Engineering an antibody Fv against a Trichococcus DNA topoisomerase

The target, a DNA topoisomerase from Trichococcus or possibly one domain of it: MSDTFFQEKTREQVLEWLRVKYDKGFRYVVRDCVNDTWLVIYSMKPKRYMDDGCWGYRERDFDNIESMPAEIIRNSDMHEISWNNRSPTDLEKLLKIGVK

The starting Fv, heavy and light variable domains: VH: QVQLQQSGAELVRAGSSVKMSCKASGYTSTLYVFNWVKQRPGQGLEWIGYIVPSSGATSYNEKFKGKTTLTVDRSSSTAYMQLRSLTSEDAAVYFCARARNYGHVLSYSRWASWGQGTTLTVSS VL: DIQMTQTTSSLSASLGDRVTISCRASQDIDIAVNWYQQKPDGTVKLLIYYAKHLQSGVPSRFSGSGSGTDYSLTISNLEHEDIATYFCQQSLMLPVTFGGGTKLEIK

Modelled complex:
Amino acid sequence: MSDTFFQEKTREQVLEWLRVKYDKGFRYVVRDCVNDTWLVIYSMKPKRYMDDGCWGYRERDFDNIESMPAEIIRNSDMHEISWNNRSPTDLEKLLKIGVK
Amino acid sequence: QVQLQQSGAELVRAGSSVKMSCKASGYTSTLYVFNWVKQRPGQGLEWIGYIVPSSGATSYNEKFKGKTTLTVDRSSSTAYMQLRSLTSEDAAVYFCARARNYGHVLSYSRWASWGQGTTLTVSS
Amino acid sequence: DIQMTQTTSSLSASLGDRVTISCRASQDIDIAVNWYQQKPDGTVKLLIYYAKHLQSGVPSRFSGSGSGTDYSLTISNLEHEDIATYFCQQSLMLPVTFGGGTKLEIK
Repeated sequence: MSDTFFQEKTREQVLEWLRVKYDKGFRYVVRDCVNDTWLVIYSMKPKRYMDDGCWGYRERDFDNIESMPAEIIRNSDMHEISWNNRSPTDLEKLLKIGVK
Repeated sequence: QVQLQQSGAELVRAGSSVKMSCKASGYTSTLYVFNWVKQRPGQGLEWIGYIVPSSGATSYNEKFKGKTTLTVDRSSSTAYMQLRSLTSEDAAVYFCARARNYGHVLSYSRWASWGQGTTLTVSS
Repeated sequence: DIQMTQTTSSLSASLGDRVTISCRASQDIDIAVNWYQQKPDGTVKLLIYYAKHLQSGVPSRFSGSGSGTDYSLTISNLEHEDIATYFCQQSLMLPVTFGGGTKLEIK
């Protein structure tokens, strides 16, 4: 694992990373309340667990073959991805992917 | 109430193997990650490894690689730890603990439930 | 590996006191610290996760703080049931590592 994994990433570095991960099947990005210096990505739509202060896969999605282990990237300043968002951020929309 | 019930104390000869268990009640094993911890008398805690029942994935502390094998029986919600080639250095209390699996590895280390421990004594 | 250091191996305090137990990581672990209590009978429970968040069912006299490499657990209004050994744990990287523990006695 590269020494840069733990370094704060710029918005541009995050977006580049997200595009690579989208191509691998990731679809959502979130920020937890309890650890807000990292972004977390999911391949299936995560649930917000208010008592725990974090997002996570729904219980039933652990039996789903499409569920990949979530991944993280260190970034503190993309504030549009926030714990206070009612829904996880859709990567297709964030990255402007698709016929346009 | 969810409880982790560990198997009873073991007295085992040096050079042999032992397999201890950790049975969870009141939930499906696919939701949780089982961790194992060693504690020698009067000393701190040392992480051995984890097993993820939903995928069968394991991770071992390098110090215990070759010494330990972690398995799980999903139908009985029971995790197992086998220790081989026992020496006096293996005499300890062994805990299982579990974390709710939210999908990322950081959630694997938040251990909200612990078993009562299994005491292992090794005879020469 | 990330080393977790609790320099105080034991401390003694009176009922009703406030005590602070310190934990230092060998590198920045970005609040990925949990605190556990081990009672004299050996039973262990989670107190604090991600440096400052109180686990459900844990009394509010327990609190956590810190950032970077330096973290602490504070126990206010000490009670007899607080006699225990307290461990910090980093949860950022594998292998999971613990501090050496701080034994709390009440006199």

The site includes helical target residues F6, D52, E59, F62 and D63, strand residues W38, Y49, I72 and R74, and loop residues V34 and A70. The heavy chain covers the region around Y49, F62 and A70, while the light chain meets F6, V34, W38 and R74. Residues are numbered sequentially along each chain, not by an antibody scheme.

All structures and binding effects described here are computed, not measured. Each candidate is built from and compared with the reference, the best design so far.

For the first candidate, heavy Y102->Q, predicted affinity falls. The tyrosine, in CDR-H3, lies against target Y49, D52, C54 and G56, hydrogen-bonds to D52 and pairs its backbone with that of Y57. The glutamine variant cannot be placed reliably, so the loss of the broad ring is only a plausible explanation.

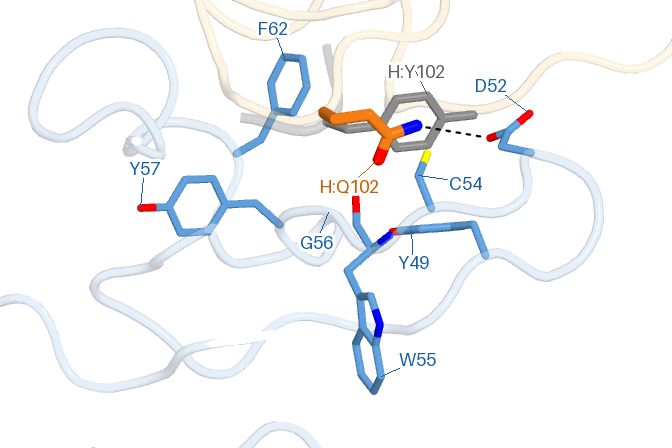
Heavy Y102->Q near target Y49, D52, C54 and G56, with the old side chain gray, the new one orange and target residues blue. These views use one predicted model apiece and draw its polar contacts as dashes; some don't hold up in repeat predictions, and the text doesn't count them.

The heavy G103->S/light D30->Q candidate is, in the model, seemingly a weaker binder. Heavy G103 shares a backbone hydrogen bond with target A70. Light D30, in CDR-L1, hydrogen-bonds to target T37 and W38 and forms a salt bridge with R74. The new pose is too uncertain to interpret, and neither change can be singled out.

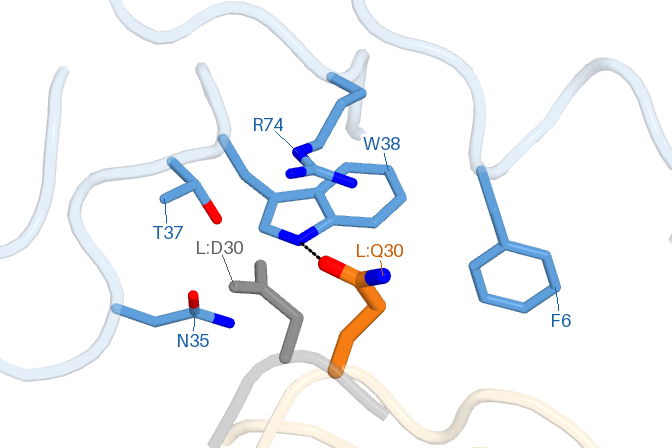
Light D30->Q beside target T37, W38 and R74.

One would expect light L92->M to bind more tightly than the reference. In CDR-L3, leucine touches only target F6, whereas methionine reaches F5, F6 and W38. Its longer, flexible side chain probably fits better among these aromatic rings. Light I29 also gains contact with target F6, and light M93 with target M1. This candidate becomes the reference.

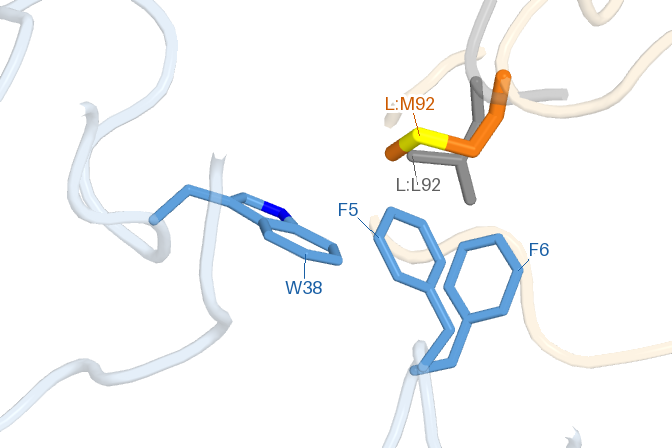
Light L92->M with target F5, F6 and W38.

With heavy S29->W/V105->Y, computed affinity drops. The original residues only graze target E59 and M1, respectively. The tryptophan finds no lasting partner, and although the tyrosine rests against M1, the contacts just gained by light I29 and M93 disappear. The added bulk may simply displace existing packing.

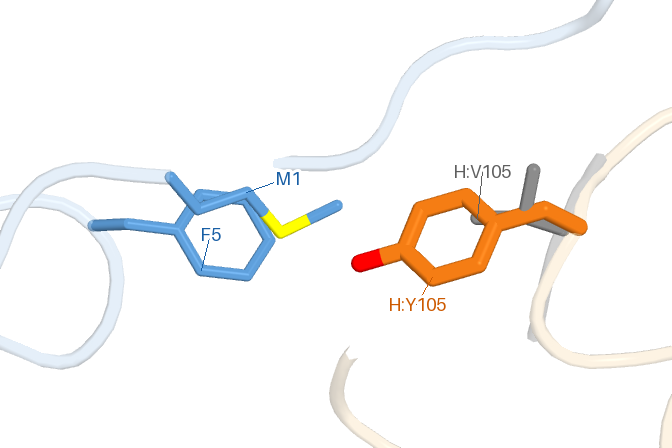
Heavy V105->Y near target M1 and F5.

Modelled on the target, light Y50->N appears to be a weaker binder. The CDR-L2 tyrosine covers target V34 and N35, while asparagine offers a hydrogen bond to the V34 backbone instead. That bond apparently does not repay the lost ring surface.

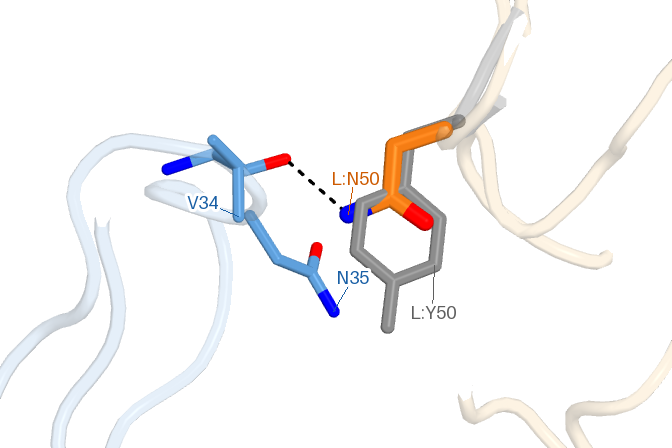
Light Y50->N beside target V34 and N35.

Heavy G103->Y is expected to bind far more weakly. Tyrosine hydrogen-bonds to target D32 and touches V40, but the glycine's backbone bond to A70 is gone. Despite some new contacts elsewhere, heavy Y102 loses its backbone bond to target Y57, and heavy L106 leaves target I72. A large side chain here seems to push CDR-H3 out of position.

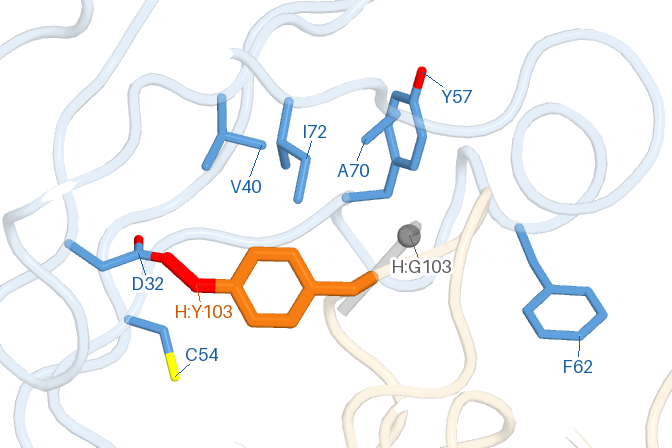
Heavy G103->Y among target D32, V40, A70 and I72.

For heavy N101->K/Y102->F/R110->H, predicted affinity falls steeply. Lysine trades contact with target F62 for contact with I65 and a salt bridge to E66. Phenylalanine keeps the ring contacts but has no hydroxyl for target D52, and the backbone bonds to Y42 and Y57 vanish. Histidine loses the arginine's bond to the D52 backbone, and the salt bridge from heavy framework R74 to target D63 also breaks. The blame cannot be divided among the three changes.

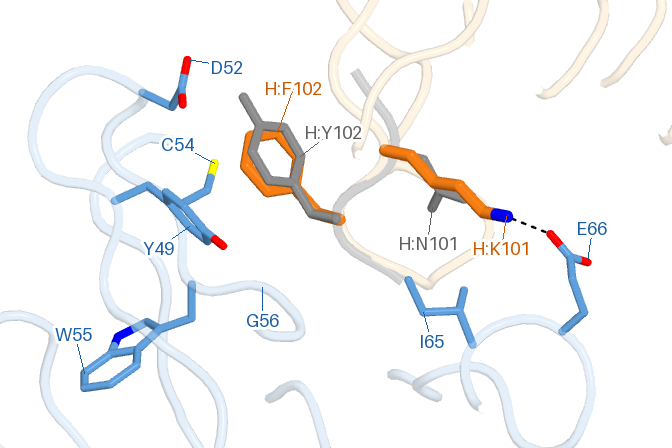
Heavy N101->K/Y102->F with target Y49, D52, I65 and E66.

The modelled heavy L31->F candidate looks like a weaker binder. Phenylalanine keeps this CDR-H1 position's contacts with target E59 and F62 and adds Y57, but heavy Y102 loses its backbone bond to target Y42. The larger ring may disturb the seating of CDR-H3.

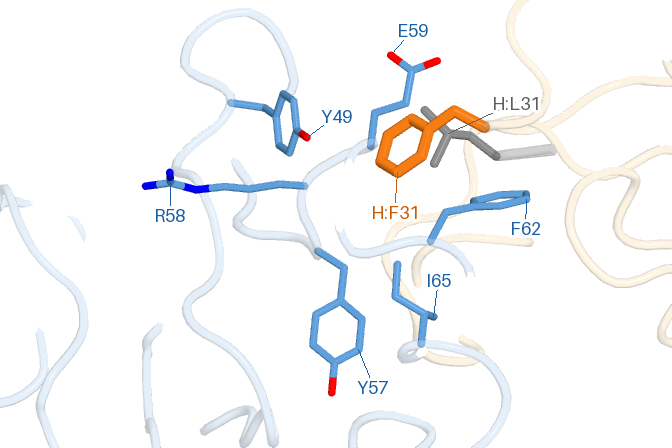
Heavy L31->F near target Y57, E59 and F62.

One would expect heavy N101->A/Y102->F to bind much less tightly. Alanine still touches target F62, and phenylalanine preserves the ring contacts and the backbone bond to Y42. The hydrogen bonds to target D52 and Y57 are again missing, as is the heavy R74 salt bridge. This points toward a role for the tyrosine hydroxyl, although Y102->F is never tested alone.

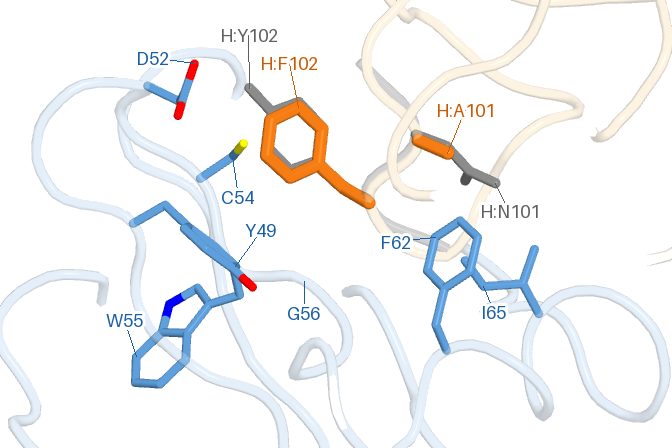
Heavy N101->A/Y102->F with target Y49, D52, C54 and F62.

With heavy Y102->V, computed affinity declines sharply. Valine retains contact with target G56 and the backbone bond to Y57, but it cannot reach Y49, D52 or C54, and the bond to Y42 is lost. Backbone pairing appears to be no substitute for a side chain that fills this surface.

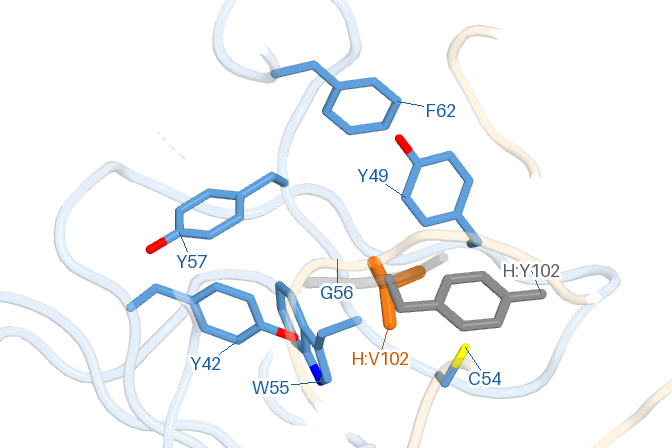
Heavy Y102->V near target Y49, C54, G56 and Y57.

Heavy S54->D is seemingly a far weaker binder in the modelled complex. The CDR-H2 serine sits against target F62, whereas aspartate brings a negative charge close to D63. Repulsion is the likely cause, and both the heavy R74 salt bridge to target D63 and the heavy Y102 bond to target Y42 are lost.

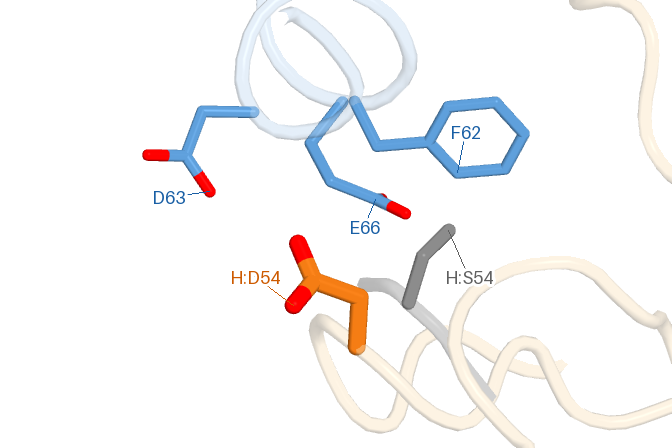
Heavy S54->D beside target F62, D63 and E66.

The heavy R100->M/H104->I candidate is expected to bind more weakly. Arginine hydrogen-bonds to target Y49, while methionine makes no sustained contact. Histidine nestles against target V40, A70 and I72, while isoleucine only brushes that area. The heavy R74 salt bridge and the heavy Y102 bond to target Y42 also go. Either substitution could be responsible.

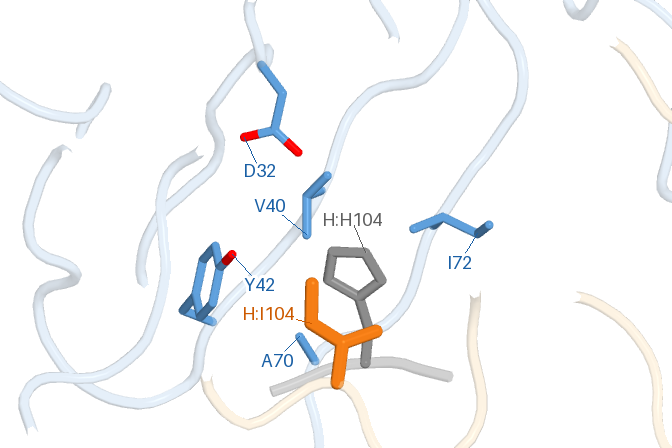
Heavy H104->I among target V40, Y42, A70 and I72.

For heavy G103->F/light M92->G, predicted affinity falls a long way. Phenylalanine meets target I65 in place of the backbone bond to A70, and heavy Y102 loses its backbone bonds to target Y42 and Y57. Glycine at light 92 gives up the contacts with target F5, F6 and W38. Both losses fit earlier results, but their shares are unknown.

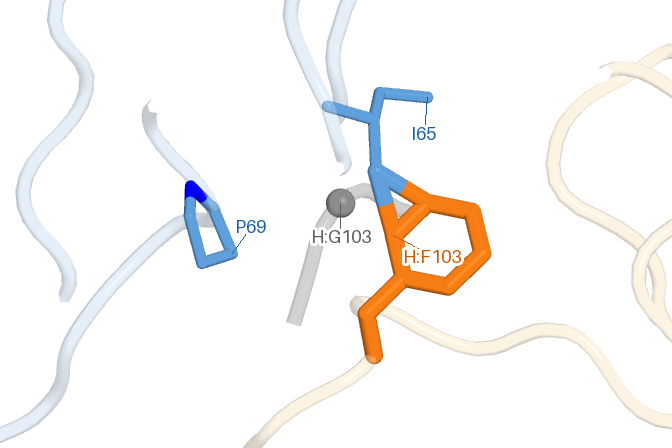
Heavy G103->F near target I65 and P69, with the old binder laid onto the new pose.

In the model, light D30->A/H53->N is seemingly a stronger binder. Alanine gives up the aspartate's hydrogen bonds and salt bridge, and lies against target W38 and R74. Asparagine, like histidine, touches target V34 and bonds to its backbone. Charged groups pay a price for shedding water, so the aspartate may have contributed little overall, but the contacts do not establish which change helps. Both are carried into the new reference.

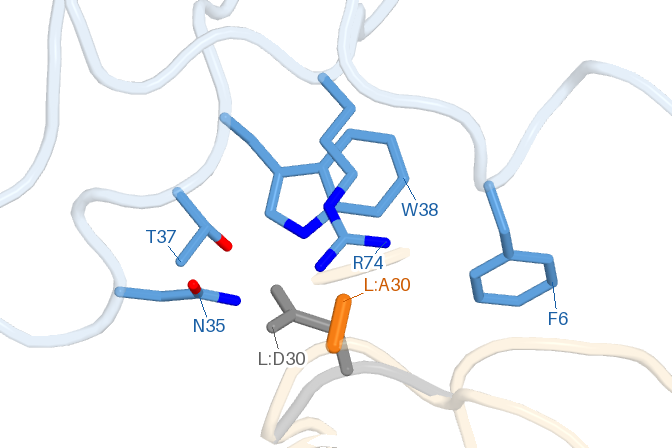
Light D30->A beside target T37, W38 and R74.

One would expect heavy L31->I/heavy L106->I/light Y49->F to bind more tightly. Heavy I31 still meets target E59 and F62, heavy I106 keeps target I72 but leaves W38, and light framework F49 still touches target V34. Heavy Y102 loses its backbone bond to target Y57. The contacts do not explain the gain from these conservative changes, and all three are kept.

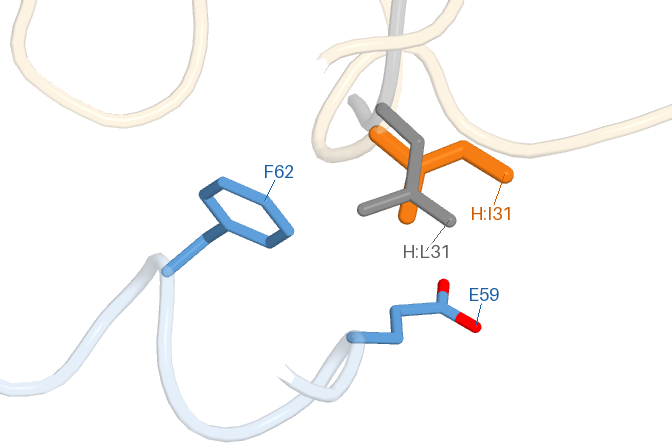
Heavy L31->I with target E59 and F62.

This last candidate is the best overall, with a confidently modelled interface and far stronger predicted binding than the starting Fv. It carries heavy L31->I/L106->I and light D30->A/Y49->F/H53->N/L92->M.

The final sequences: VH: QVQLQQSGAELVRAGSSVKMSCKASGYTSTIYVFNWVKQRPGQGLEWIGYIVPSSGATSYNEKFKGKTTLTVDRSSSTAYMQLRSLTSEDAAVYFCARARNYGHVISYSRWASWGQGTTLTVSS VL: DIQMTQTTSSLSASLGDRVTISCRASQDIAIAVNWYQQKPDGTVKLLIFYAKNLQSGVPSRFSGSGSGTDYSLTISNLEHEDIATYFCQQSMMLPVTFGGGTKLEIK

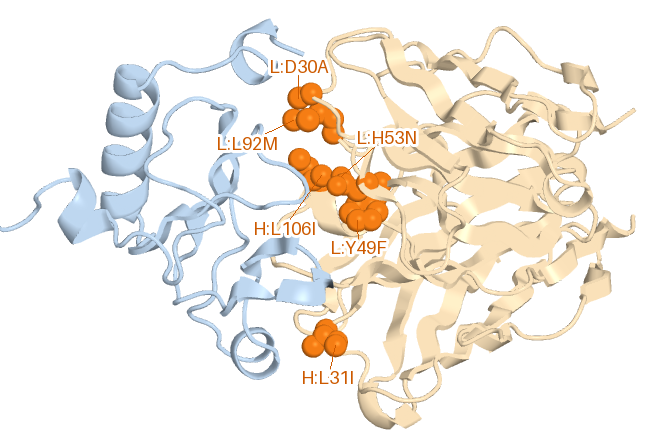
The final complex, with the target pale blue, the binder pale orange and side chains that differ from the start as orange spheres.

For this target, the predictions favor a CDR-H3 that keeps tyrosine at heavy 102, with its ring against target Y49, C54 and G56 and a hydrogen bond to D52. They favor glycine at heavy 103, bonded to the target A70 backbone, flanked by histidine at 104 and an aliphatic residue at 106 that meet target I72. Target F62 suits a branched aliphatic residue at heavy 31 and a small neutral one at heavy 54. The preferred design also pairs heavy R74 with target D63, and heavy R100 with target Y49 and D52.

On the light chain, the predictions favor methionine at 92 for the aromatic cluster of target F5, F6 and W38, and tyrosine at 50 over target V34 and N35. Alanine at light 30 is acceptable, at least together with asparagine at 53, while light D28 supplies a salt bridge to target R74. The models argue against replacing heavy Y102, adding an aromatic ring at heavy 103 or 31, and placing negative charge beside target D63.